# Fitting a nanobody to a UPF0033 domain

How does a binder cover oily side chains without stranding the charged and polar groups beside them? Burying nonpolar surface is favorable, but a polar group that loses its water needs another partner. This is the problem posed by a largely helical site on our target, a UPF0033 domain-containing protein from the Terrabacteria group.

Target sequence: MSLFDRFIKPLVDRPDLPHLAASAPTAVATAEPRRYRLDTLGQVCPFPLVEAKQAIAQIDSGDELVIDFDCTQATDSIPNWAASAGHEVTEFNATGDASWTITVKKA

Starting nanobody (VHH): QLQLVESGGGLVQAGGSMRLSCAASRNLDGLLMGWHRQAPGKQRELVAKIYEQMTGYADSVKGRFTISRDNTKNTVYLQMNSLKVEDTAVYYCLAFDLDDTRAYWGQGTQVTVSS

Co-folded model of the target and the binder:
Amino acid sequence: MSLFDRFIKPLVDRPDLPHLAASAPTAVATAEPRRYRLDTLGQVCPFPLVEAKQAIAQIDSGDELVIDFDCTQATDSIPNWAASAGHEVTEFNATGDASWTITVKKA
Amino acid sequence: QLQLVESGGGLVQAGGSMRLSCAASRNLDGLLMGWHRQAPGKQRELVAKIYEQMTGYADSVKGRFTISRDNTKNTVYLQMNSLKVEDTAVYYCLAFDLDDTRAYWGQGTQVTVSS
């Protein structure tokens, strides 16, 4: 059972959300890491962190989750959570005056 | 383990109101609570979510539905106003535990809106 009806989009050419819940995608899905986008713009704290935790549970080890957010508190809370959970932050950029993107690679 | 029991569903005429309840078997601390719904032939979709005092809503229900919680009763509510036929669905309560990253679902309660 999927945790939430999470809207995670792979980054390849704006693909549709996969229903990744329990299993890897079809056999066509390679062992290569996948990248997923989680859009949390417009969501107040702490929802970006909460949704990042839900999304990371749905992807495989080595996959990356690209999170867009505009909740200032998440600039501290997401990287701190990723470090505590053993994940790696591979990108962290401002995208506007009060908006950011962060990429978390699942351990 | 966490158990969730939904109640309050039933039949209502379009334009009417209904209140759903979701009783949890423990306190709500550390839980992201939410309501999802699944209409016939459609995928389950988020309706509303609440964490502590913060709430979020699907665009299709903003201004009509209100999620709230009563910590003394370990219960989350969904007040549904100005109901439309397209709101007809089975409504599920969800609790997501932020500490163990597990999801818990209720059994669902049917809401049927007649024109």

All structures and outcomes here are computed rather than measured, with each binding change reflecting how a structure prediction model scores that variant's interface. Each trial alters the reference, meaning the best design so far. Numbering is sequential along each chain, not by an antibody scheme, and residues belong to the binder unless marked as the target's.

## The three CDR loops

Q: What does K49I, replacing a charged CDR2 side chain with a branched hydrocarbon, do?

A: It is predicted to weaken binding. Neither the start nor this variant is placed reliably on the target, so contacts cannot tell us why.

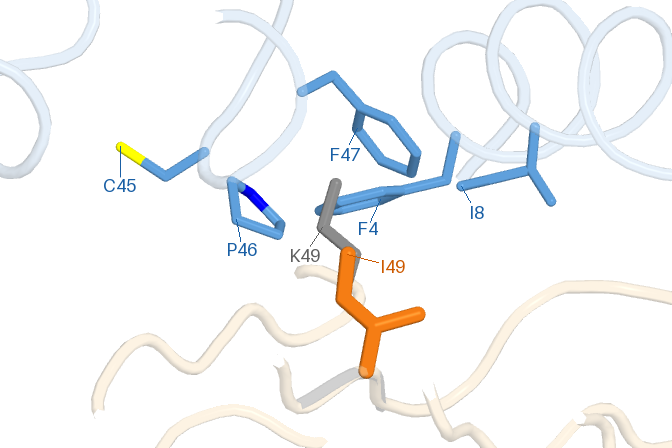
K49I, with the old binder laid onto the new pose, the old side chain gray, the new one orange, and target C45, P46 and F47 among the residues in blue. Here and below, any dashes link polar atoms that lie close in one sampled model; some don't hold up in repeat predictions, and the text doesn't count them.

Q: What about two added aromatics, L32F in CDR1 and T55W in CDR2?

A: The pair is inferior by the score. The pose remains uncertain, and we cannot divide the blame.

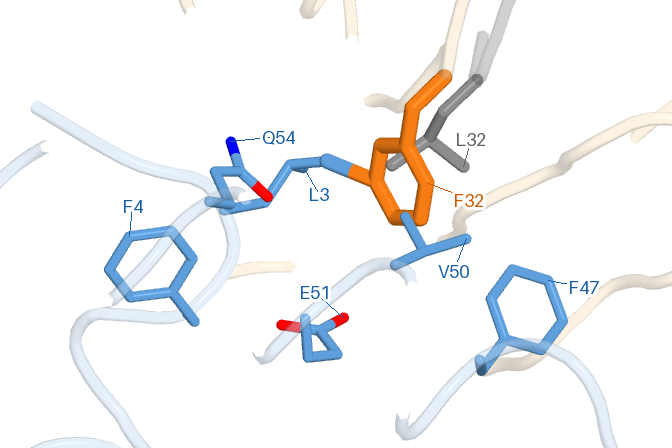
L32F near target F47, V50, E51 and Q54.

Q: How does F96L, which removes a ring from CDR3, fare?

A: Predicted binding is weaker. Leucine offers less surface than phenylalanine, but without a dependable pose that explanation is a guess.

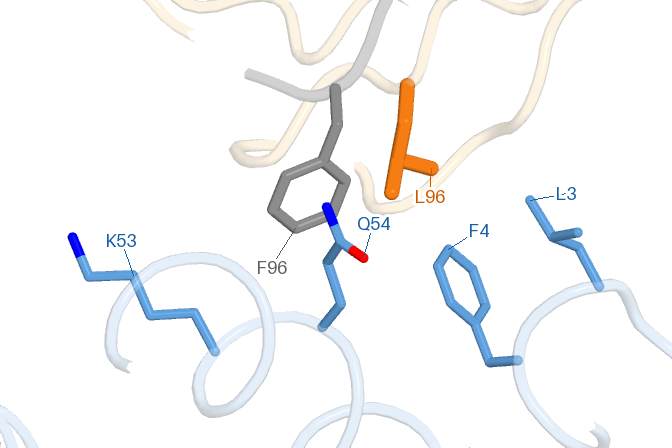
F96L near target K53 and Q54.

Q: Suppose we combine Y51M in CDR2 with A103V in CDR3?

A: Together they are predicted to impair binding. Both new side chains are nonpolar, but there are no trustworthy contacts to interpret for either.

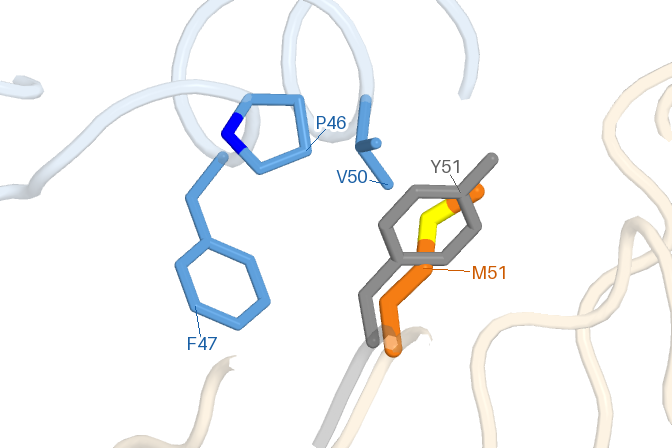
Y51M near target P46, F47 and V50.

Q: And Y51E alone, putting an acid at that CDR2 position?

A: It is predicted to destabilize the complex. Losing the ring may matter, though the binder's placement is again unresolved. The start remains the reference.

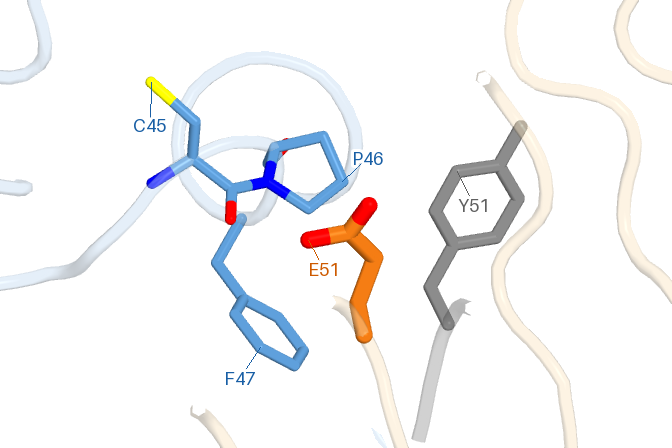
Y51E near target C45, P46 and F47.

## CDR1 and its partner loops

Q: What follows from G30N, giving a CDR1 glycine an amide side chain?

A: It is predicted to improve binding, and it joins the reference. The binder now has an interpretable pose, yet N30 makes no consistent contact with the target. Asparagine is less flexible than glycine, so the effect may come through loop shape.

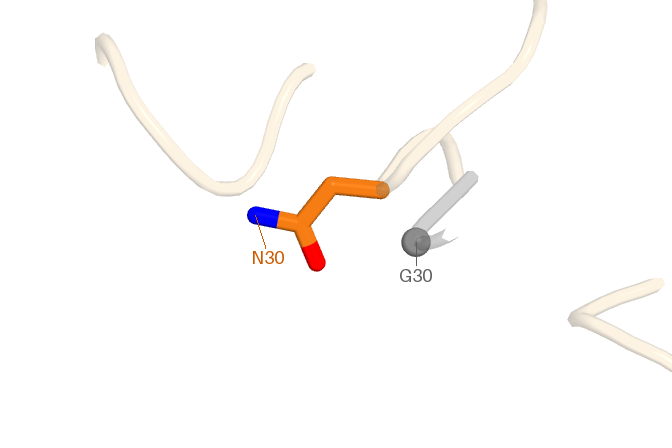
G30N, with no target residue near enough to draw.

Q: How do two tyrosines, L32Y in CDR1 and M54Y in CDR2, compare?

A: Predicted binding is stronger, and both are kept. L32 lies against target F47 and V50. In a shifted pose, Y32 retains those contacts and also reaches target E51, forming a hydrogen bond. M54 meets target V44, P46 and F47, while Y54 here meets only the proline and phenylalanine. Tyrosine's ring and hydroxyl plausibly suit the border between nonpolar and charged surface, but neither change can claim the gain alone.

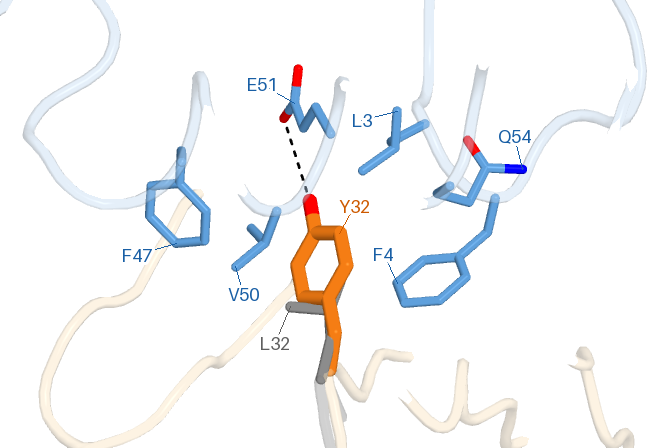
L32Y near target F47, V50, E51 and Q54.

Q: What happens when A103N makes a small CDR3 residue polar?

A: It is predicted to strengthen binding greatly, and it enters the reference. A103 has no steady partner, whereas N103 hydrogen-bonds to target Q54. The pose shifts, taking F96 away from target A57 and L98 away from target K53. Amides both donate and accept hydrogen bonds, and this pairing may outweigh the lost packing.

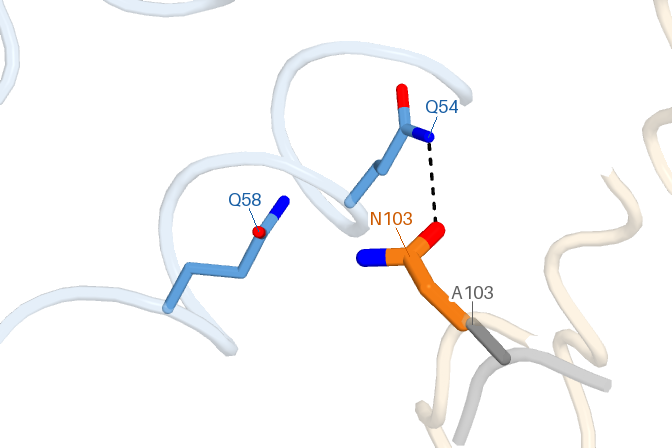
A103N near target Q54 and Q58.

## CDR2 and the surface around target F47

Q: How does leucine compare with tyrosine in Y51L?

A: It is inferior by the score. Y51 covers target P46 and V50, but L51 reaches only the valine. Aromatic rings stack well against proline, which may explain the loss and fits the earlier methionine and glutamate variants.

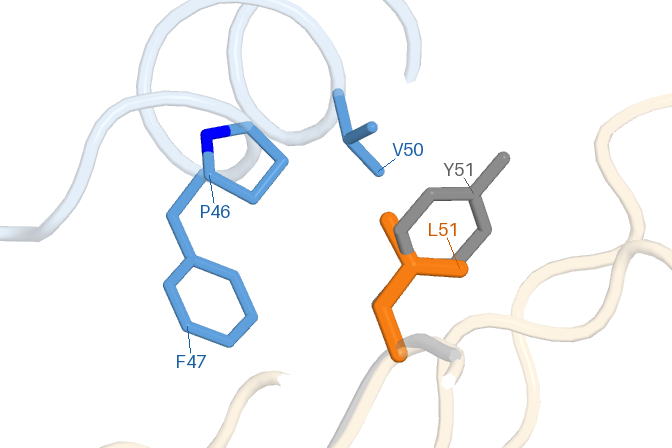
Y51L near target P46, F47 and V50, with the old binder laid onto the new pose.

Q: What does K49W, bringing in a large indole ring, do?

A: It is predicted to impair binding severely. In the reference, K49 hydrogen-bonds to target Q43, rests against target F47 and forms a salt bridge with target E51. W49 instead meets target C45 and P46 in a different pose, apparently a poor exchange for those interactions.

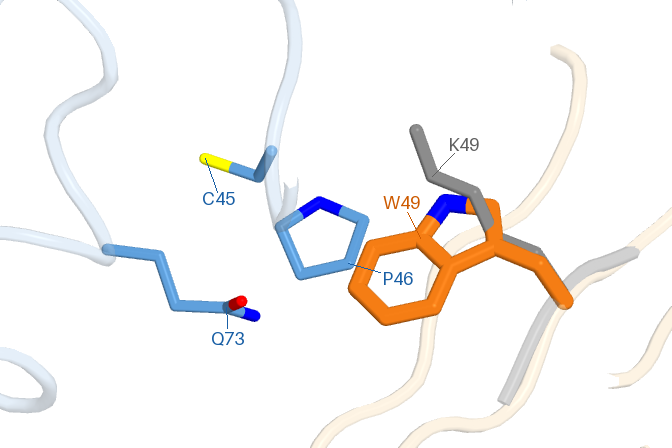
K49W near target C45, P46 and Q73, with the old binder overlaid on the new pose.

Q: And a compact side chain there, K49V?

A: Predicted binding is far weaker, and the model can no longer place the binder with confidence. Valine is short and uncharged, so it presumably cannot serve target Q43 or E51 as lysine does.

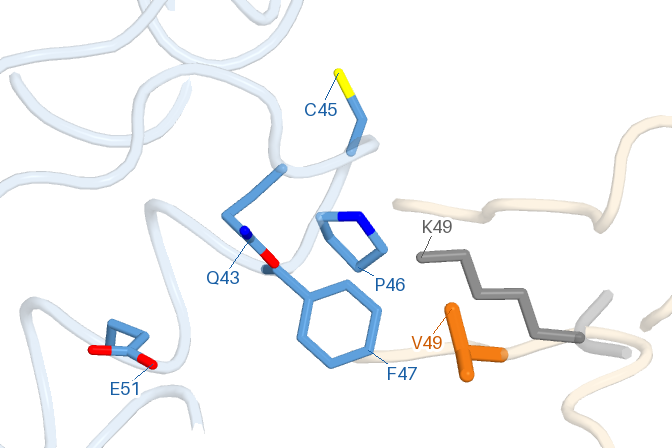
K49V near target Q43, F47 and E51.

## Along the target helix, from F47 to Q54

Q: What is the effect of L98V, shortening a CDR3 side chain?

A: It is predicted to weaken binding. L98 sits against target V50, whereas V98 only grazes it, and the pose shifts. Reach seems to matter as well as nonpolar character.

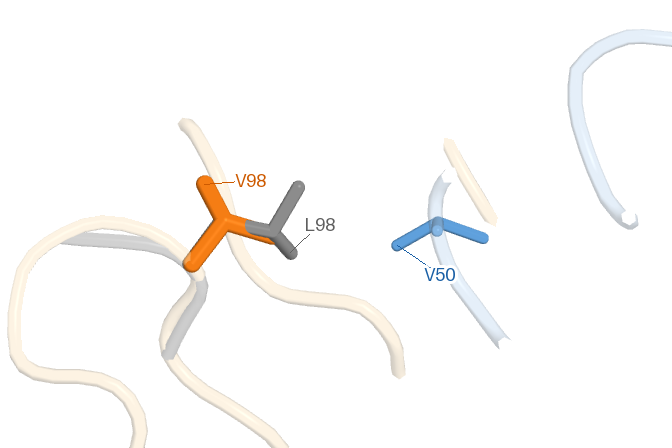
L98V near target V50, with the old binder laid onto the new pose.

Q: What if G56V adds a nonpolar side chain to CDR2?

A: It is predicted to destabilize the complex greatly. G56 just brushes target F47, and with valine no reliable pose emerges. There may be no room for a side chain, or the backbone may need glycine's freedom.

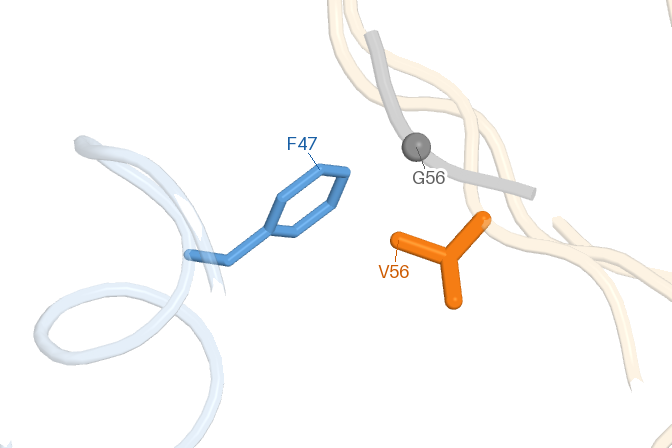
G56V near target F47.

Q: How does Y32L in CDR1, together with F96Y in CDR3, fare?

A: The pair is far inferior by the score. In a shifted pose, L32 still touches target F47 and V50, but loses tyrosine's contacts with target E51 and Q54, including the hydrogen bond to the glutamate. Y96 keeps phenylalanine's packing against target K53 and Q54 and adds a hydrogen bond to that lysine's backbone. The contacts point toward position 32 as the cause, though neither change is tested alone.

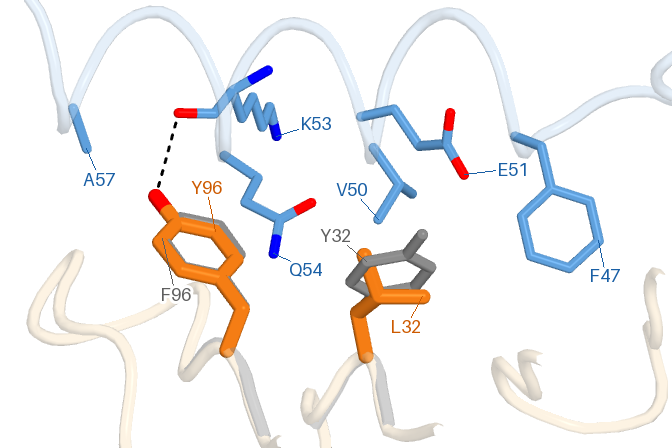
Y32L and F96Y near target F47, V50, E51, K53 and Q54, with the old binder overlaid on the new pose.

Q: What about K49H, a polar ring in CDR2?

A: It is predicted to weaken binding sharply. H49 keeps the hydrogen bond to target Q43 and touches target F47 and E51, but the salt bridge is gone. As the pose shifts, Y32 loses its hydrogen bond to target E51, and L98 leaves target V50. Histidine is shorter than lysine and mostly neutral, so every replacement tried here suggests a need for positive charge on a long arm.

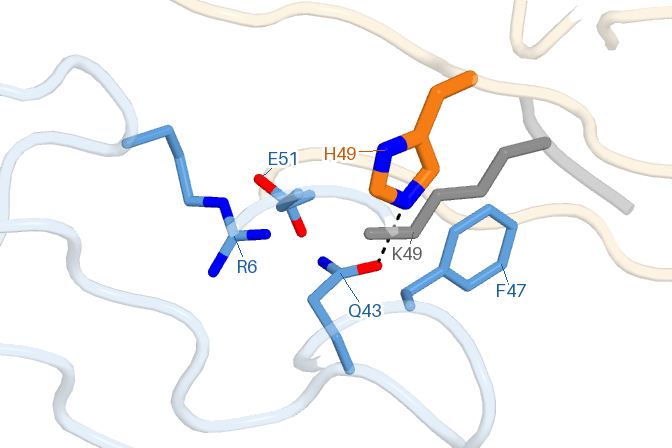
K49H near target Q43, F47 and E51.

Q: What does L98K, a longer and charged side chain in CDR3, do?

A: Predicted binding is much weaker. Leucine's contact with target V50 disappears, and K98 finds no lasting partner. N103 gains a hydrogen bond to the backbone of target Q54, evidently too little to compensate. As with valine, lost nonpolar packing is a likely cause.

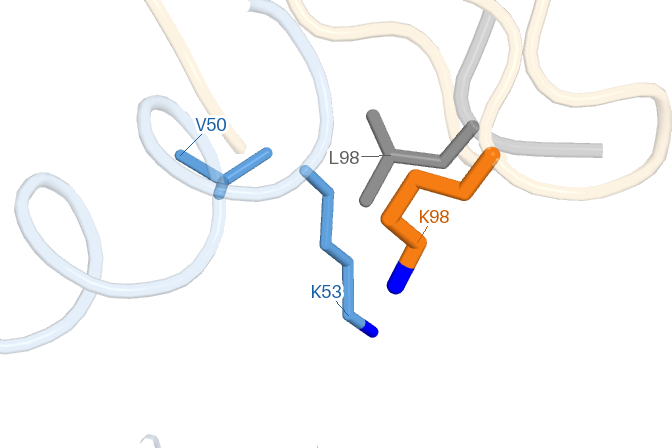
L98K near target V50 and K53.

## The interface as a whole

The best design carries G30N, L32Y, M54Y and A103N. It is far superior to the start by the score, and its interface is predicted with confidence.

Its sequence: QLQLVESGGGLVQAGGSMRLSCAASRNLDNLYMGWHRQAPGKQRELVAKIYEQYTGYADSVKGRFTISRDNTKNTVYLQMNSLKVEDTAVYYCLAFDLDDTRNYWGQGTQVTVSS

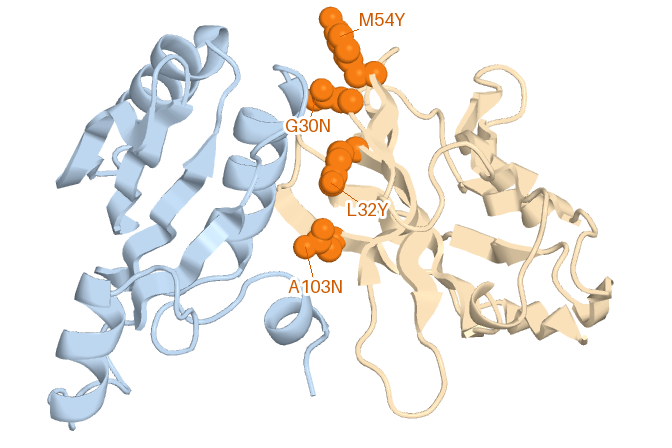
The whole final complex, with the target pale blue, the binder pale orange and side chains that differ from the start as orange spheres.

What does this target want? The predictions favor aromatic cover for its nonpolar patch: Y32 over target F47 and V50, Y51 over target P46 and V50, and Y54 over target V44, P46 and F47. L98 adds packing at target V50, and F96 lies along target K53 and Q54. In the framework, H36 and W105 meet target F7, W105 also meets target L3, and R44 sits against the like-charged target R6, though no trial tests these positions.

The predictions also favor a partner for the polar groups bordering that patch: lysine at 49 for target Q43 and E51, the Y32 hydroxyl for the same glutamate, and an amide at 103 for target Q54. They prefer asparagine to glycine at 30, despite its lack of steady contact. They argue against removing the charge at 49, giving up the ring at 51 or 96, adding bulk at 56, and shortening or charging the leucine at 98.